Side-chain replacements in a minibinder for a Dermacoccus abyssi oxidoreductase

The target is an NADP-dependent oxidoreductase domain-containing protein from Dermacoccus abyssi, or possibly one domain of it: MARLRDYRESGEVGRIGVNVESLEELRRALELTDLGYVQFPLGVADRALSGAREVLADRDVVVTTHATFAGGTVFEPTELNRQLVLLAHELGRANVADLCVAYSLGHPFVDSIAVGTRSNQQMIDDLAYCLNAPLTADEVALVDDRLASVLTS

The starting design is a minibinder of 88 residues: MNRLDELLAFLKSNKDFEIRQLDDDPNYHRAQTKNAQVDIEYDEEEDEFQLKFVFDIKGKVFILPADDGRFTFEEALEILKAFLEAIR

Backbone model:
């Protein structure tokens, strides 16, 4: 069965959707009887729900993620950006945006990814990044490990 | 024929989209295939478009919402060309 059909059907059967921002909120949302989909931030700069796979288990719930670029903060001239530039080069990615999309795609429990855009060129570029290979599990772990020290500073 | 009709005609000429009007609004349409769709909303007063894409590539669904992006006809056409290439 085509995956887009599954996405469309989740909204058609009268199921509810919930936006959550923590694993605790996710656990509480999963107690709802008619939950059809859940939405939460997931990206290089927001990893609070990277552990969602174990909480979701085999539930019949469509998972949509957002905040792939953390509202643009991944592009600001900060230590986070500096590390992302280095990681993109190390992992063979064209730039930080390519890396961010590939990072989110590297989470097998994610069914759909919302990618925000503000310009025609950014939208065109994002379409191209969606075609690229996801990060592997090892590559996701490398990014997580590298960025852990940035978050503790 | 307005600029929205030109975009819709472009889509139909390039792939077998099923196009329907949304919310009984002549300026709001969904063009869809088995594996992809684009929602096009046209603001006649400002002569601007909003686009929302939903498409399946290799088992993942991508949602490219407009966020508040508003595009001229030429910008929207350029984006639609890139979309057709991505879903080829």
């Amino acid at each position: 069965m085509a995956r887009l059909r599954d996405y469309r059907e989740s909204g058609e059967v009268g199921r509810i959707g919930v936006n959550v921002e923590s694993l605790e909120e996710l656990r509480r949302a999963l107690e709802l009887t008619d939950l059809g989909y859940v939405q939460f931030p997931l990206g290089v700069a927001d990893r609070a729900l990277s552990g969602a796979r174990e909480v979701l288990a085999d539930r019949d719930v469509v998972v949509t993620t957002h905040a792939t670029f953390a509202g643009g903060t991944v592009f600001e001239p900060t230590e986070l950006n500096r590390q992302l530039v280095l990681l993109a080069h190390e992992l063979g990615r064209a730039n930080v945006a390519d890396l961010c999309v590939a990072y989110s795609l590297g989470h097998p429990f994610v069914d759909s990814i919302a990618v925000g855009t503000r310009s025609n060129q950014q939208m065109i570029d994002d379409l191209a990044y969606c075609l690229n290979a996801p990060l592997t599990a090892d590559e996701v772990a490398l990014v997580d490990d590298r960025l852990a020290s940035v978050l503790t500073s | 024929m307005n600029r929205l009709d030109e975009l819709l005609a472009f889509l139909k000429s390039n792939k077998d989209f099923e196009i329907r009007q949304l919310d009984d609004d002549p300026n709001y349409h969904r063009a869809q295939t088995k594996n992809a769709q684009v929602d096009i909303e046209y603001d006649e007063e400002e002569d601007e478009f909003q686009l929302k894409f939903v498409f399946d590539i290799k088992g993942k669904v991508f949602i490219l919402p407009a966020d508040d992006g508003r595009f001229t006809f030429e910008e929207a056409l350029e984006i639609l060309k890139a979309f057709l290439e991505a879903i080829r």

The site centers on a target strand running from Ser112 to Thr117, against which the binder lays its fifth strand. On one side, a target helix presents Asn120, Met123, Ile124, Leu127 and Cys130 to the binder's sheet and second helix. On the other lies the target's N-terminal segment, including Arg3, Tyr7 and Arg8.

Nothing here has been assayed: all structures and effects on binding are a model's predictions. Each variant is made from, and compared with, the best design so far, called the parent.

1. Replacing proline 65 with tyrosine and aspartate 67 with glutamate raises predicted affinity. Pro65, in the binder's fifth strand, makes little contact with the target. Tyr65 forms backbone hydrogen bonds with target Val115 and Thr117 and packs against Val115 and Gly116. Proline has no amide hydrogen to donate, so removing it plausibly lets the strands pair further. In the following loop, Glu67 gives up the aspartate's salt bridge to target Arg118 and bonds to Thr117 backbone to backbone. The two contributions cannot be separated, and both replacements enter the parent.

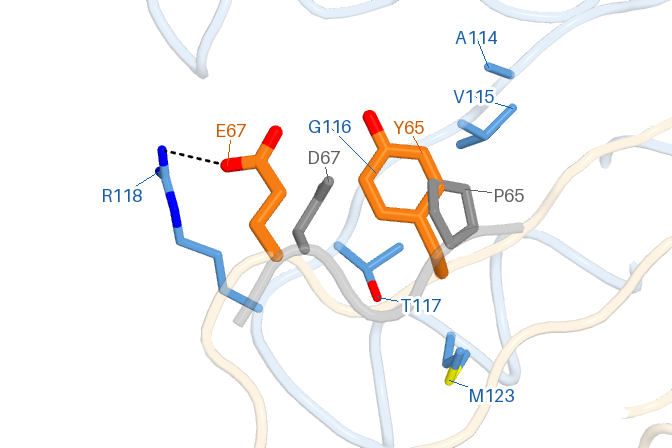
Proline 65 to tyrosine and aspartate 67 to glutamate, with old side chains in gray, new ones in orange and target residues, including Val115, Thr117 and Arg118, in blue. Throughout, dashed lines are the polar contacts of just the one model drawn; the text follows the consensus of the predictions, so the two can differ.

2. With isoleucine 63 changed to arginine, computed binding goes down. Both residues pair with the backbone of target Ile113 and Val115 and rest against Ala114, and arginine also reaches Tyr7, so the contacts do not explain the loss. Possibly a branched, nonpolar side chain supports this stretch of the fifth strand better than a flexible, charged one. Ile63 stays.

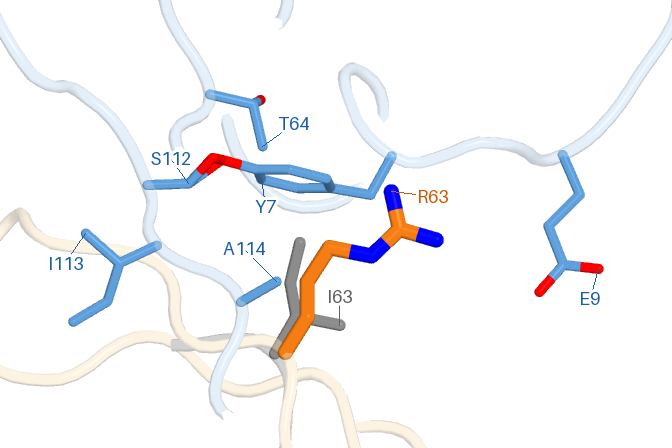
Isoleucine 63 to arginine, near target Tyr7, Ile113 and Ala114.

3. The variant with tyrosine 65 changed to alanine is predicted to bind more weakly. Ala65 still pairs with target Val115 and Thr117, but it loses the packing on Val115 and Gly116 and a further hydrogen bond from its backbone to Thr117. Pairing alone is evidently not enough, and alanine, which favors helices, may hold the strand in shape less well. The parent keeps Tyr65.

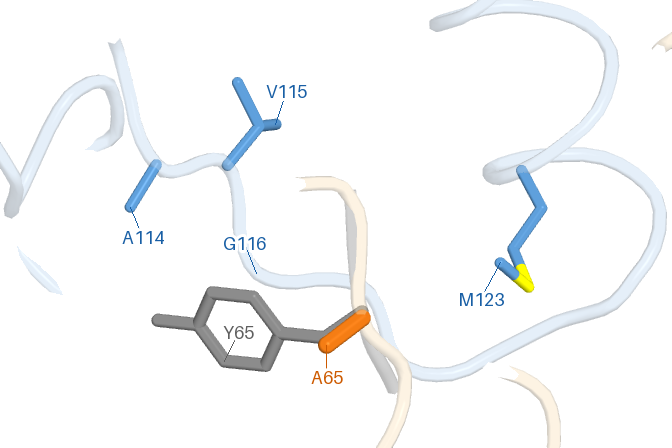
Tyrosine 65 to alanine, beside target Ala114, Val115 and Gly116.

4. Alanine 66 becomes serine, and predicted affinity rises. Either residue, at the end of the binder's fifth strand, only grazes target Thr117 and Met123. The neighboring Glu67 now packs against target Gly116, which hints at a local adjustment, but serine's own contacts give no reason for the gain. Ser66 is carried forward.

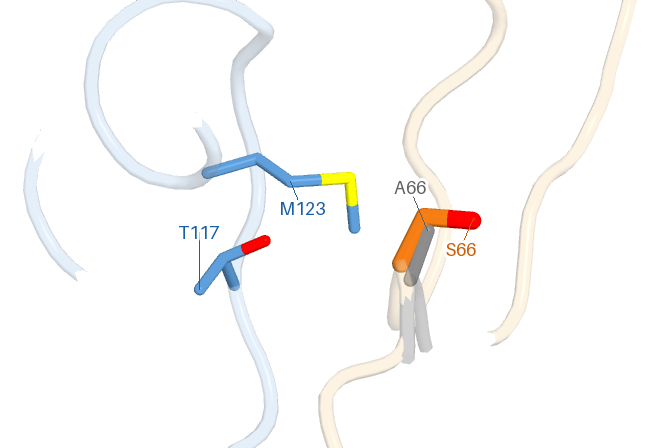
Alanine 66 to serine, near target Thr117 and Met123.

5. Changing glycine 69 to valine gives a variant predicted to bind more tightly. In this binder loop, glycine hardly reaches target Arg118, whereas valine packs against it. The arm of an arginine offers nonpolar surface despite its charged tip, and valine probably exploits this while also stiffening the loop. Elsewhere, binder Leu64 gains packing on target Thr117, and the backbone of binder Thr33 bonds to target Arg8. Val69 joins the parent.

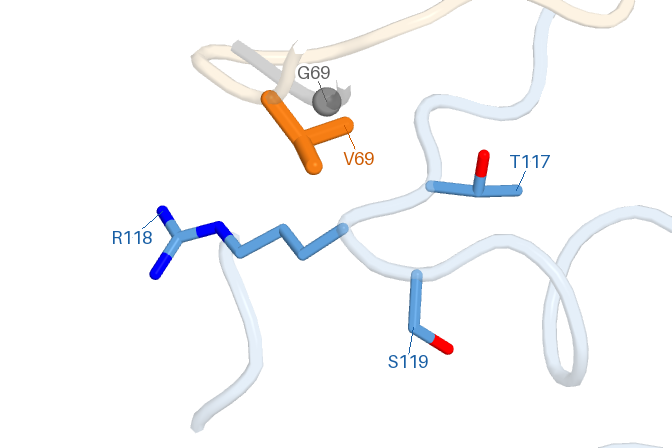
Glycine 69 to valine, beside target Thr117, Arg118 and Ser119.

6. When phenylalanine 62 becomes asparagine and glutamate 75 becomes aspartate, predicted affinity falls. Phe62 projects from the fifth strand into a nonpolar patch formed by target Val101, Ile113, Val115 and Cys130, of which the small, polar asparagine touches only Cys130. On the binder's second helix, Asp75 stays against target Asn120 and adds a hydrogen bond to it. Losing the ring is the likelier cause, although neither replacement is tried alone. Both are discarded.

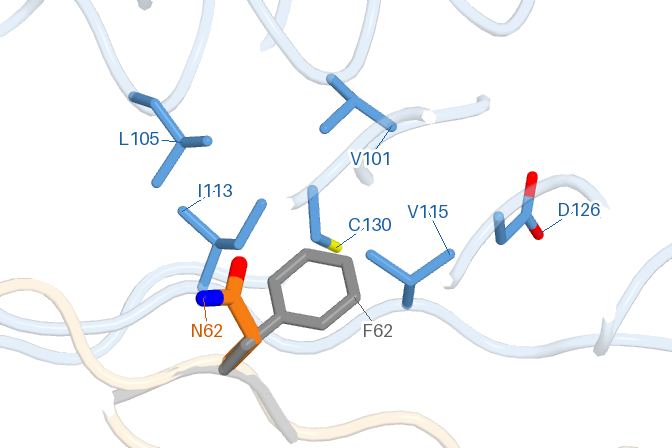
Phenylalanine 62 to asparagine, among target Val101, Ile113, Val115 and Cys130.

7. Tyrosine 65 to asparagine, together with alanine 82 to aspartate, makes computed binding go down sharply. Asn65 keeps the strand pairing but loses the packing on target Ala114, Val115 and Gly116 and the extra backbone bond to Thr117. On the second helix, Ala82 sits against target Ile124, whereas Asp82 scarcely touches it. Asparagine is a poor strand former, and a carboxylate is ill suited to a nonpolar surface, so either could contribute. The parent is unchanged.

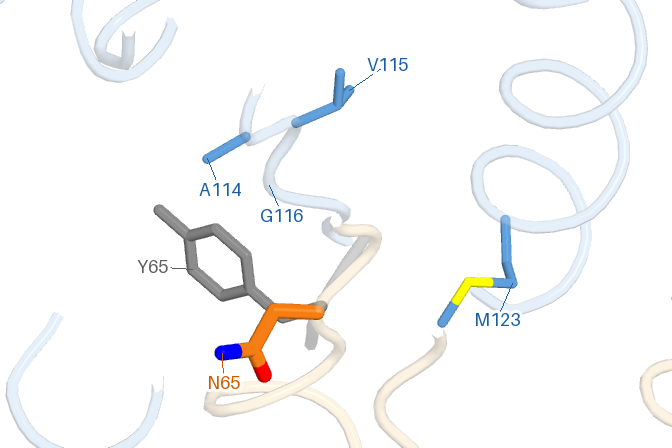
Tyrosine 65 to asparagine, beside target Ala114, Val115 and Gly116.

8. The variant with valine 61 changed to arginine and glutamate 78 to asparagine is predicted to bind worse. Arg61 preserves the fifth strand's pairing with target Asp111 and Ile113, and it trades packing on Arg3 for a salt bridge to Glu9. The shorter Asn78, on the second helix, largely withdraws from target Ile124. Binder Thr33 and Gln37 also lose their hydrogen bonds to target Arg8. The new salt bridge apparently does not repay these losses, and neither replacement is kept.

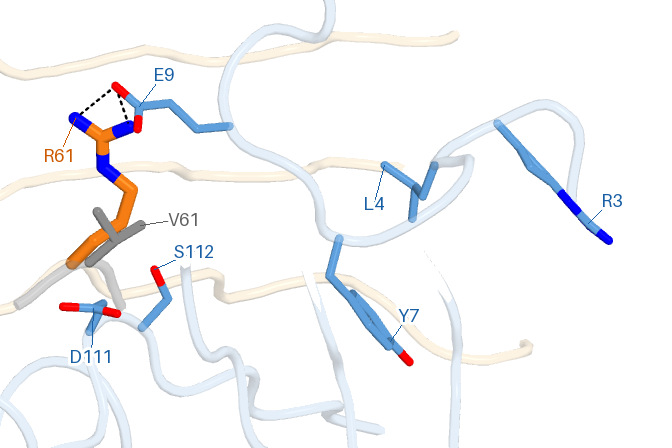
Valine 61 to arginine, near target Arg3, Glu9 and Ser112.

9. With glutamine 37 changed to tyrosine, predicted affinity is lower. Gln37, in the binder's third strand, hydrogen-bonds to target Arg8, while Tyr37 bonds instead to the backbone of Tyr7. Binder Asp56 and Lys58 lose their bonds to the backbone of target Leu4 and Leu131. A rigid ring may fit this polar edge less readily than a flexible side chain. The parent retains Gln37.

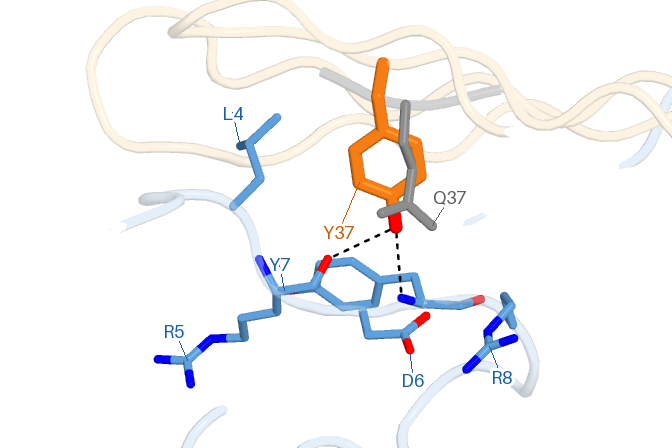
Glutamine 37 to tyrosine, near target Tyr7 and Arg8.

10. Replacing tyrosine 65 with valine leaves predicted affinity about the same. Valine lacks the ring's packing on target Ala114, Val115 and Gly116, but unlike alanine and asparagine it keeps the extra backbone bond to Thr117 as well as the pairing. Tyrosine and valine both favor strands, which suggests that backbone geometry matters more here than an aromatic ring. With nothing gained, Tyr65 stays.

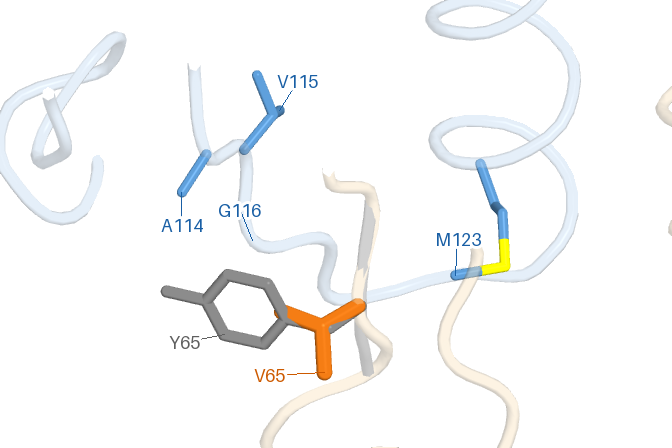
Tyrosine 65 to valine, beside target Ala114, Val115 and Gly116.

11. Isoleucine 79 to tryptophan, combined with phenylalanine 83 to glutamine, yields a variant predicted to bind much more weakly. Both positions lie on the second helix. Ile79 fits against target Asn120, Met123 and Ile124, but the bulkier tryptophan contacts only Met123. Gln83 still meets target Leu127, now with a polar amide in place of a ring. The binder shifts on the target, and its Phe53 loses Met123. The packing between the helices seems to be upset, and both replacements are dropped.

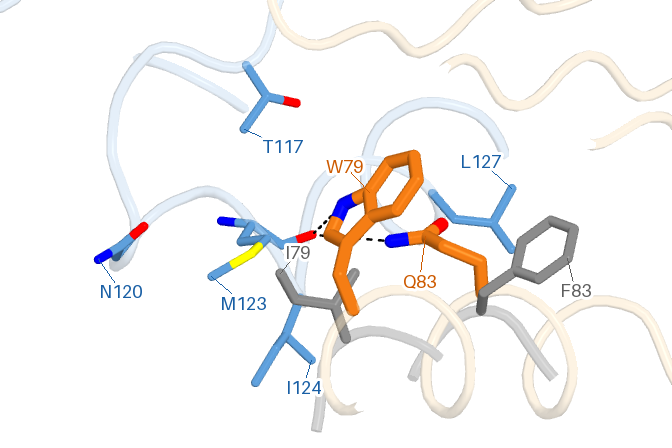
Isoleucine 79 to tryptophan and phenylalanine 83 to glutamine, facing target Asn120, Met123, Ile124 and Leu127.

12. When phenylalanine 55 becomes tryptophan, predicted affinity falls steeply. From the binder's fourth strand, either ring packs on target Leu127 and Cys130, so these contacts do not account for the drop. Nearby, binder Lys58 loses its packing on target Leu131 and Pro134, perhaps because the larger indole crowds a snug space. Phe55 remains.

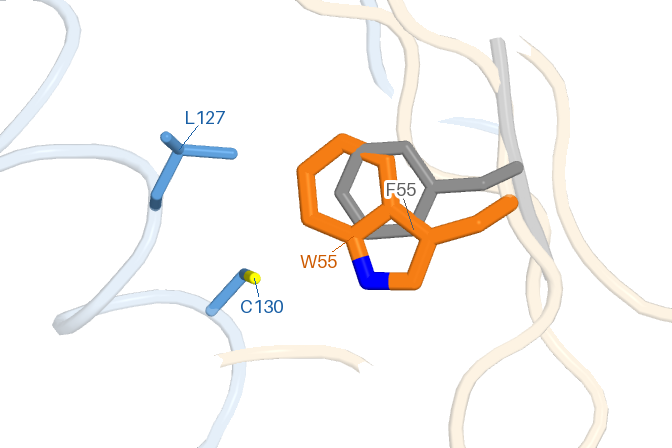
Phenylalanine 55 to tryptophan, against target Leu127 and Cys130.

13. Phenylalanine 83 is changed to isoleucine, and the variant is predicted to bind far worse. Ile83 still touches target Leu127, yet the binder shifts and its hydrogen bonds from Thr33 and Gln37 to target Arg8 disappear. Since isoleucine is also nonpolar, hydrophobicity alone seems insufficient. The size and flat shape of phenylalanine may help seat the helix, an idea consistent with variant 11. Phe83 is retained.

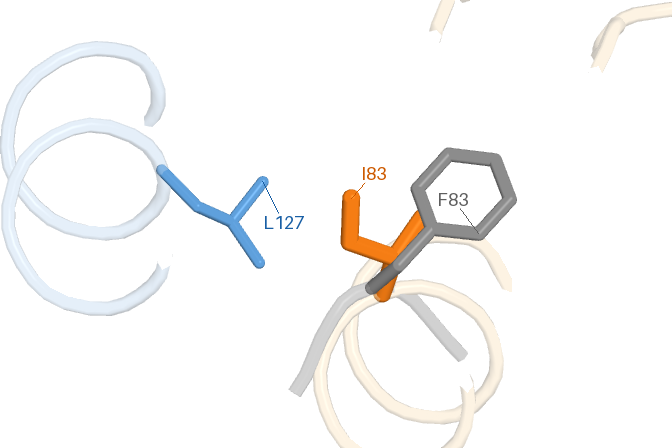
Phenylalanine 83 to isoleucine, against target Leu127.

14. With glutamate 67 changed to serine, computed binding is essentially unchanged. Serine gives up the packing on target Gly116 and Arg118 but preserves the backbone bond with Thr117. This loop position therefore appears to act mainly through its backbone. Glu67 stays in the parent.

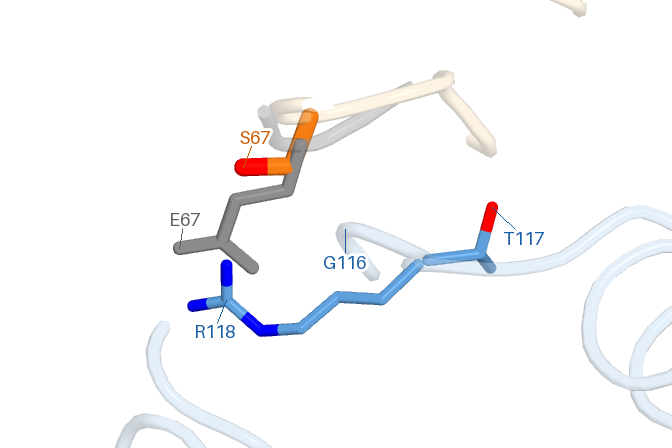
Glutamate 67 to serine, near target Gly116, Thr117 and Arg118.

15. Glutamine 37 to arginine, together with glutamate 75 to glutamine, makes computed binding go up. Arg37 exchanges the hydrogen bond to target Arg8 for a salt bridge to Glu12, while Gln75 packs on target Asn120 as glutamate did. Contacts around the target's N-terminus also change: binder Val54 leaves Leu4 and Tyr7, while binder Asp23 and Asp25 form salt bridges to Arg3 and binder Tyr28 packs against it. Better charge pairing is a plausible explanation, though neither replacement can be credited alone. Both are kept.

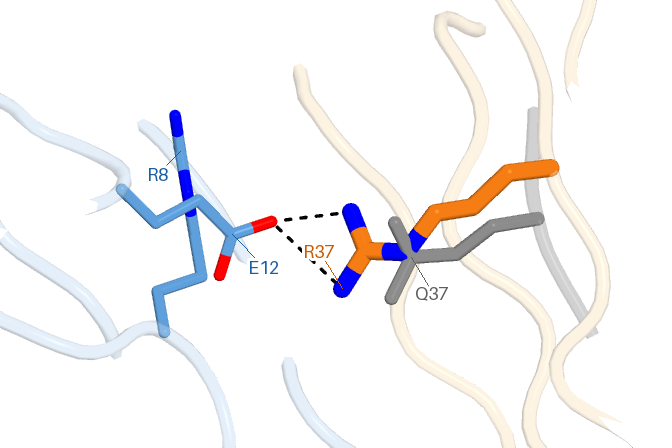
Glutamine 37 to arginine, near target Arg8 and Glu12.

Variant 15 is the best design overall, carrying Arg37, Tyr65, Ser66, Glu67, Val69 and Gln75. Its predicted affinity is much higher than that of the starting design, and its interface is modeled with confidence.

Its sequence is: MNRLDELLAFLKSNKDFEIRQLDDDPNYHRAQTKNARVDIEYDEEEDEFQLKFVFDIKGKVFILYSEDVRFTFEQALEILKAFLEAIR

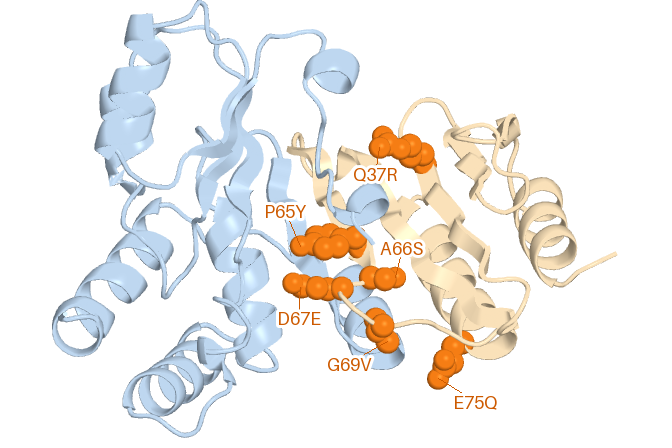
The final complex, with the target in pale blue, the binder in pale orange and side chains that differ from the start as orange spheres.

For this target, the predictions favor a binder strand that pairs with the backbone from Asp111 to Thr117, using binder positions 61, 63, 65 and 67. They favor isoleucine over arginine at 63 and a strand former, tyrosine or valine, at 65, while 67 accepts glutamate or serine. Serine at 66 and valine at 69, the latter against target Arg118, each improve computed binding.

The nonpolar surface around target Val115, Met123, Ile124, Leu127 and Cys130 appears to need closely fitted side chains: phenylalanine at binder positions 55, 62 and 83, isoleucine at 79 and alanine at 82. The evidence is most direct at 55 and 83, where tryptophan and isoleucine, respectively, are predicted to be very costly. Polar residues at 62, 82 and 83 and extra bulk at 79 also look best avoided, although these appear only in paired replacements.

At the target's N-terminal edge, the favored design sets Arg37 against target Glu12 and acidic residues against target Arg3, with Gln75 meeting target Asn120 across the site. Tyrosine at 37 is disfavored, and a new salt bridge is no guarantee of higher predicted affinity when packing is lost along with it.